# Side-chain swaps in a minibinder for a YqaJ domain protein

The target was a eumetazoan YqaJ viral recombinase domain-containing protein.

Target sequence: MLKWGTMNECEGVRAFTTATQMQVHESGLWLSQTGLLGASPDGLVGSSAVLEVKCPYGAREMTISEALHIKGFCVSKEGEKFSLREEHPYWHQVQGQLHLTARETCYFVVWTTKDSVIIPIARDDNWQPNLLALEDFFKAHMLPKLALPK

Starting binder sequence: MIAIKLSPKEAEKVSKLLEKLLESILEEFPDDEDIRELIDRLKDLFRGAIFLKELIEKGEISLEEYIDAILNNNEEKAEELIEKIIDKIDKEQ

Every structure and binding outcome described here came from computation rather than experiment.

## Design 1: K to L at position 53

Swapping K to L at binder position 53 moved predicted binding upward from the starting design. In the binder's second helix, K53 had rested against target L146. Leucine kept that contact and also reached target F138, while binder L22 picked up target M142. These target side chains are nonpolar, so leucine probably suited them better than a charged lysine did. This design became the baseline.

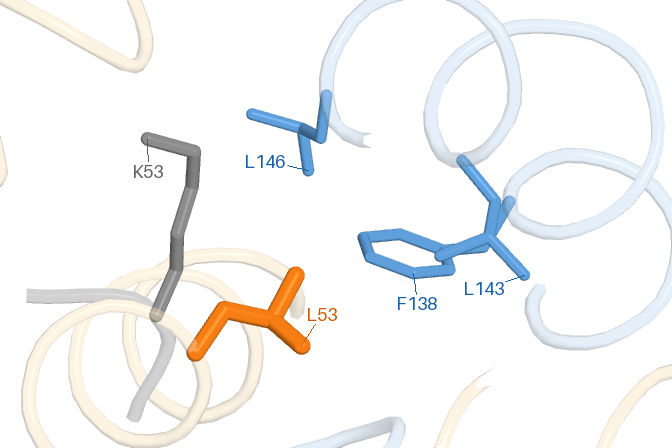
K to L at position 53 beside target F138, L143 and L146, with the old side chain gray, the new one orange and target residues blue. Dashes in these pictures mark polar contacts in a single prediction; some don't hold up in repeat predictions, and the text doesn't count them.

## Design 2: L to E at position 21, I to L at position 70

The variant with L to E at position 21 and I to L at position 70 showed a large loss in predicted affinity. It could not be placed reliably on the target. In the baseline, L21 of the first helix lay against target M142, K145 and L146, and I70 of the third helix against target T34, L36, K139 and L143. Putting a carboxylate on a largely greasy surface seemed the harsher change, but leucine branches differently from isoleucine and may also have fitted poorly. Neither swap was kept.

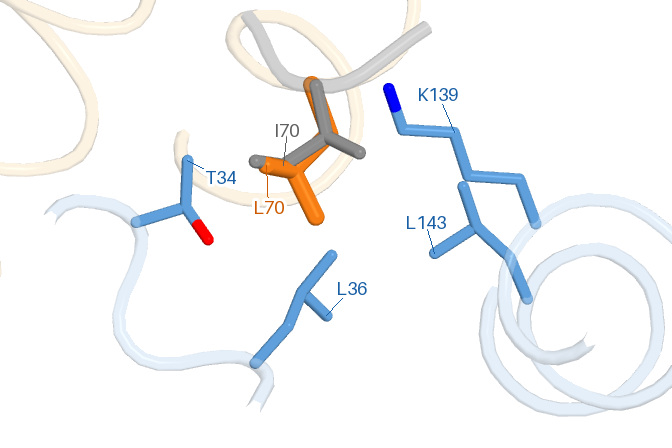
I to L at position 70, with target T34, L36, K139 and L143.

## Design 3: G to N at position 48, A to N at position 49

With G to N at position 48 and A to N at position 49, the binder was predicted to perform far worse than the baseline. No dependable pose emerged. Both positions lie in the second helix, where G48 had grazed target L29, L31, G35 and G38, and A49 had sat against target L36 and F138. Larger, polar side chains plausibly found neither room nor hydrogen-bond partners there. The baseline stood.

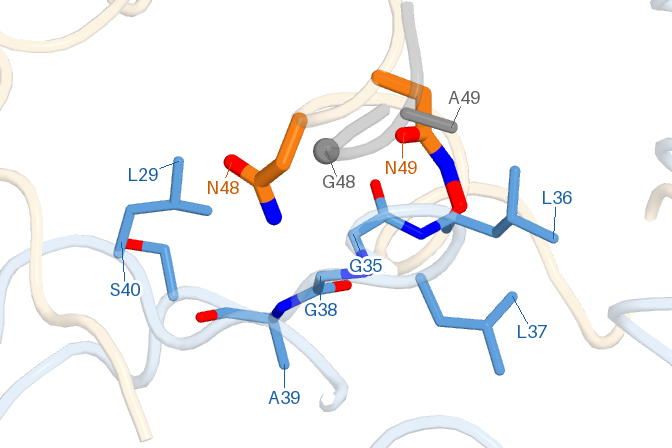
G to N at position 48 and A to N at position 49, with target L29 and the stretch from G35 to S40.

## Design 4: I to L at position 2, E to F at position 79

Swapping I to L at position 2 and E to F at position 79 left the modelled complex about as stable as before. On the binder's short strand, I2 had only brushed target L29, whereas L2 made a backbone hydrogen bond with target L31. In the fourth helix, F79 still leaned on target Q33 but lacked the hydrogen bond that E79 had made to it. A gain may have offset a loss, or neither mattered much. The swaps were not carried forward.

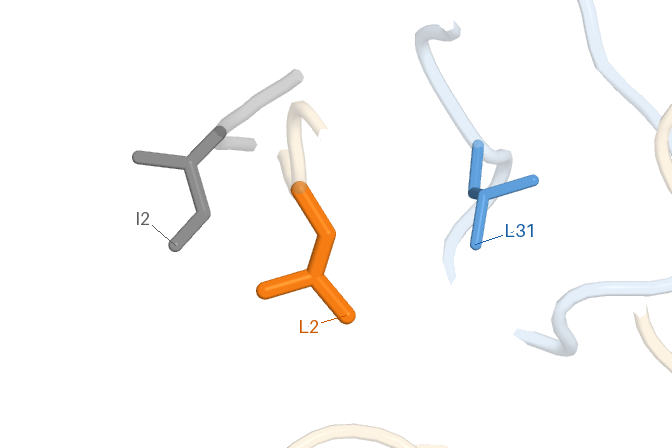
I to L at position 2, next to target L31.

## Design 5: M to Q at position 1, L to P at position 45

The sequence containing M to Q at position 1 and L to P at position 45 was predicted to bind more tightly. At the N-terminus, Q1 settled against target W30, which M1 had only skimmed. In the second helix, L45 had contacted target G96, W127 and L134. P45 instead met L37, L100 and L134, and preserved the backbone hydrogen bond with target G38. Binder L42 gained target N130, while binder L38 lost target L134.

Proline usually strains a helix, but its compact, nonpolar ring may have fitted well among these leucines. The credit could not be divided between the swaps, and both entered the baseline.

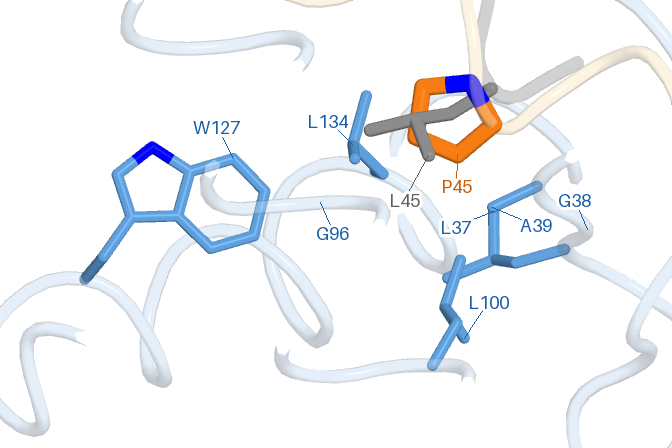
L to P at position 45, surrounded by target L37, G38, G96, L100, W127 and L134.

## Design 6: E to R at position 28, D to G at position 40

Swapping E to R at position 28 and D to G at position 40 sent predicted binding sharply downward. The placement of the binder became uncertain. E28, in the first helix, had formed a salt bridge with target K145, so arginine would have replaced an attraction with a repulsion. D40 had hardly reached target P89, but glycine there could have loosened the second helix. Either might explain the loss, and both were dropped.

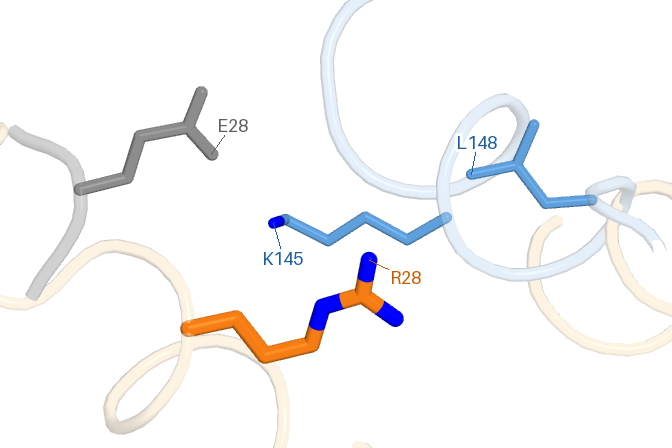
E to R at position 28 near target K145 and L148, with the variant overlaid on the earlier design's pose.

## Design 7: R to L at position 41

The variant with R to L at position 41 suffered a large loss in predicted affinity. It had no trustworthy pose. R41, in the second helix, had lain against target H92 without a salt bridge, and losing that contact hardly explained so large an effect. A purely nonpolar side chain may have been a poor match beside the histidine. The baseline kept R41.

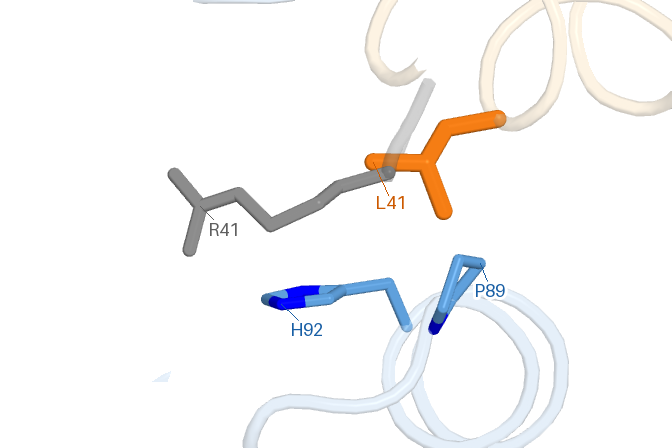
R to L at position 41, with target P89 and H92.

## Design 8: D to N at position 44

The form with D to N at position 44 was predicted to perform far worse than the baseline. Both residues sat against target Q93 from the second helix, and the only contact lost was between binder P45 and target L100. Asparagine is nearly the same shape as aspartate, so the negative charge may have mattered, though the contacts did not show why. D44 stayed.

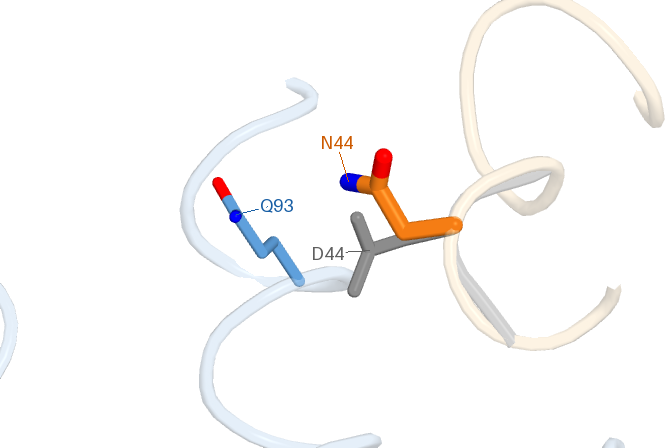
D to N at position 44, beside target Q93.

## Design 9: S to E at position 24, A to G at position 49

Together, S to E at position 24 and A to G at position 49 stabilized the modelled complex. In the first helix, S24 had hydrogen-bonded to target K145, which E24 only grazed. G49 gave up alanine's packing against target L36 and F138 but made a backbone hydrogen bond with L36. Binder L38 regained target L134, I50 reached target M142 and L53 reached target L143, while binder A78 lost target T34.

Removing the methyl group may have let the second helix sit closer to the target loop, although glycine was not tested alone. Both swaps joined the baseline.

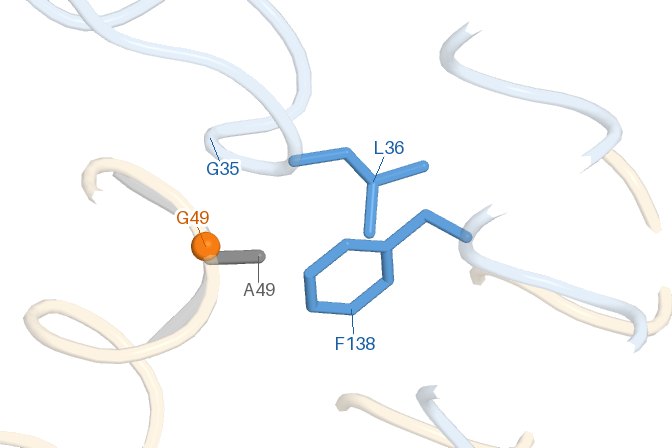
A to G at position 49, with target G35, L36 and F138.

## Design 10: E to H at position 28, P to Y at position 45

The sequence containing E to H at position 28 and P to Y at position 45 was predicted to bind far more loosely. No convincing arrangement of the complex was found. Histidine could not supply the negative charge that had paired with target K145, and tyrosine was probably too bulky for proline's place among target L37, L100 and L134. Their separate effects were unknown, and the baseline was unchanged.

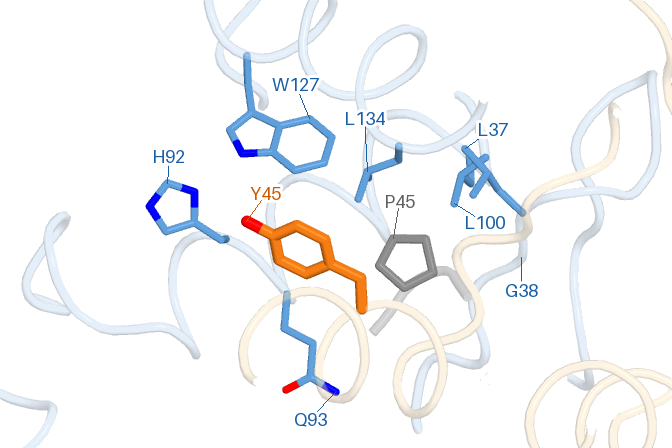
P to Y at position 45 among target L37, G38, H92, Q93, L100, W127 and L134, with the variant superimposed on the earlier design's pose.

## Design 11: E to D at position 75

Swapping E to D at position 75 moved predicted binding in neither direction to any real extent. The shorter acid still touched target T34 from the fourth helix, although binder E79 no longer packed against target Q33. Side-chain length apparently mattered little here, and E75 was retained.

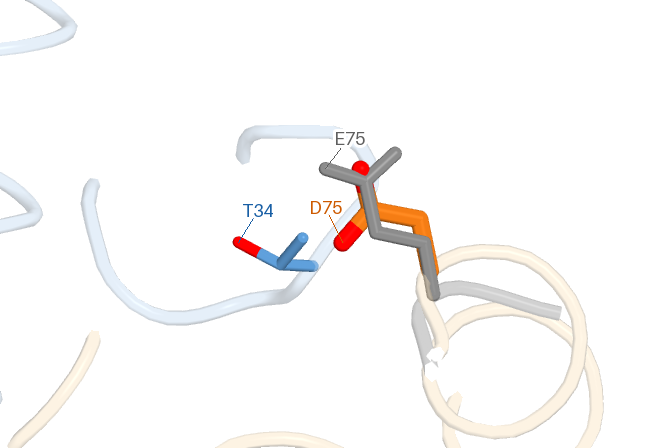
E to D at position 75, next to target T34.

## Design 12: G to F at position 49

The variant with G to F at position 49 showed a large drop in predicted affinity. The ring contacted target L36, F138 and L146, and binder I35 gained target H141. However, the backbone hydrogen bond with L36 disappeared, binder L22 and I50 both lost target M142, and binder L38 lost target L134. The ring seemed to prop the surfaces apart. Together with the asparagine and alanine designs, this suggested that position 49 needed to be very small. G49 remained.

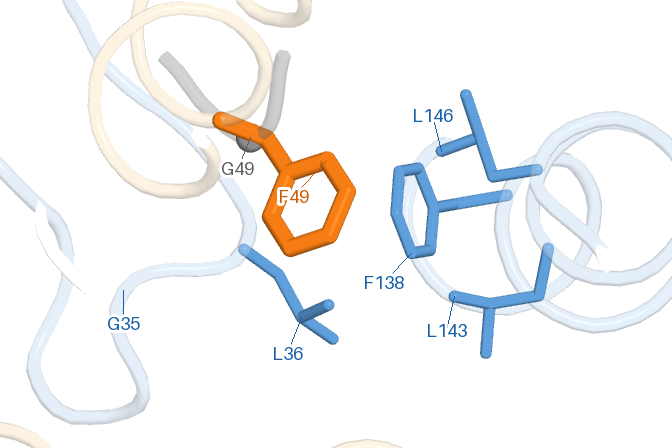
G to F at position 49, with target G35, L36, F138, L143 and L146.

## Design 13: L to P at position 71

With L to P at position 71, the binder was expected to perform far worse than the baseline. L71 had made only glancing contact with target L143, and P71 did the same with K139. The damage showed in its third-helix neighbours, as binder I67 lost target L143 and A147 and binder I70 lost target K139. Proline lacks the backbone NH needed for helical hydrogen bonding and probably distorted this segment. The swap was discarded.

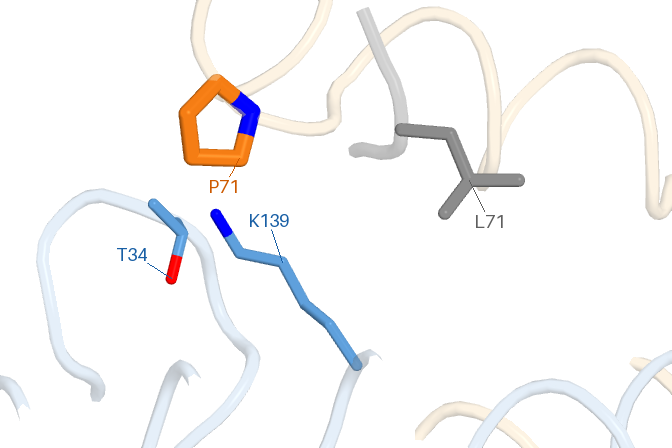
L to P at position 71 near target T34 and K139, with the old binder overlaid on the new pose.

## Design 14: P to F at position 45, L to K at position 53

Swapping P to F at position 45 and L to K at position 53 strongly destabilized the modelled complex. F45 kept the backbone hydrogen bond with target G38 and the contact with L134, but traded L37 and L100 for A39, H92, Q93, G96 and W127. Binder L42 lost target W127 and N130, and binder L38 lost target L134, suggesting that the ring crowded its neighbours. K53 held on to target L146 but not F138 or L143. Since lysine had already fared worse than leucine in design 1, phenylalanine could not take all the blame. Neither swap was kept.

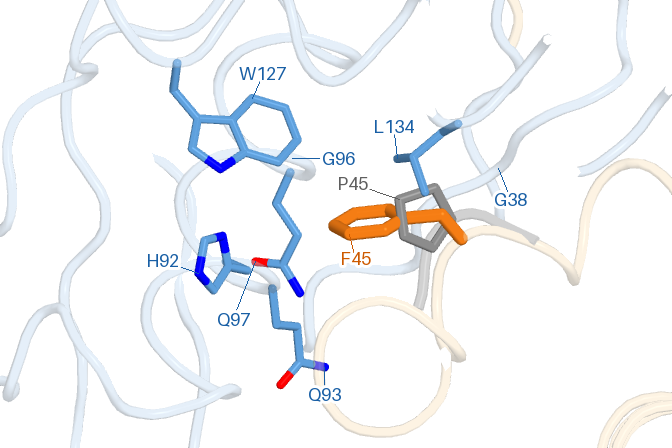
P to F at position 45, with target G38, H92, Q93, G96, Q97, W127 and L134.

## Design 15: F to H at position 29, R to N at position 41

The sequence containing F to H at position 29 and R to N at position 41 was predicted to bind more tightly. H29, in the loop after the first helix, stayed against target H141, and N41 stayed against target H92. The gains appeared elsewhere. Binder E24 formed a salt bridge with target K145, G49 added a backbone hydrogen bond with target G35, and E75 reached target Q33.

The contacts did not reveal which swap helped. Taken with design 7, the result suggested that position 41 needed polarity rather than arginine's charge. Both swaps were kept.

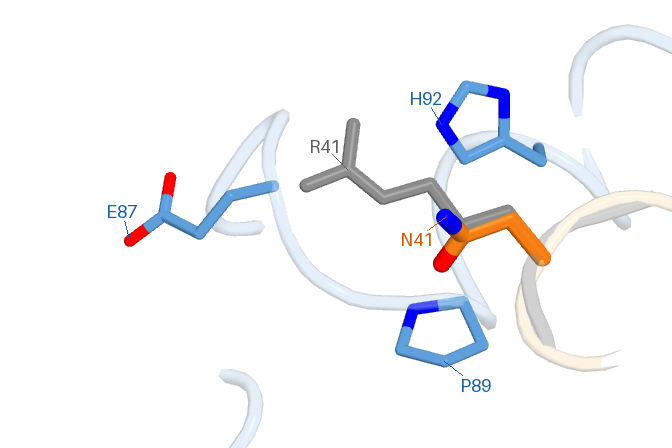
R to N at position 41, with target E87, P89 and H92.

## The final design

Design 15 was the best overall, with a confidently modelled interface and far better predicted binding than the start. It carried Q1, E24, H29, N41, P45, G49 and L53.

Final binder sequence: QIAIKLSPKEAEKVSKLLEKLLEEILEEHPDDEDIRELIDNLKDPFRGGIFLLELIEKGEISLEEYIDAILNNNEEKAEELIEKIIDKIDKEQ

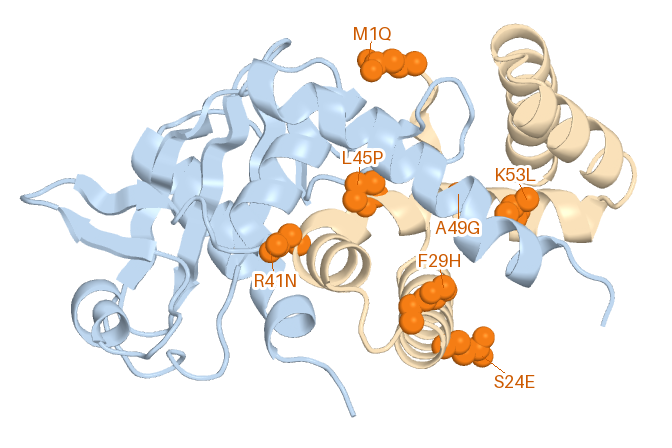
The final complex, with the target pale blue, the binder pale orange and the side chains that differ from the start as orange spheres.

## What the predictions favored

The binder's second helix carried much of the interface. The predictions favored nonpolar side chains facing target L134, F137, F138, M142, L143 and L146, supplied by binder L38, L42, F46, I50 and L53, with help from L21, I25 and I67. Leucine in place of lysine at position 53 was the only improvement traced to a single swap.

Against the target loop from G35 to G38, the predictions favored small residues that allowed backbone hydrogen bonds, with glycine at binder position 49 and compact proline at 45. Binder I4 also paired its backbone with target L29. Around this core, the best design placed acidic E24 and E28 by target K145, polar N41 by target H92, and D44 by target Q93.

The clearest things to avoid, each predicted to be costly alone, were phenylalanine at binder position 49, leucine at 41, asparagine at 44 and proline at 71. Paired swaps argued more tentatively against aromatic rings at 45, asparagines at 48 and 49, a charge at 21 and losing the acid at 28.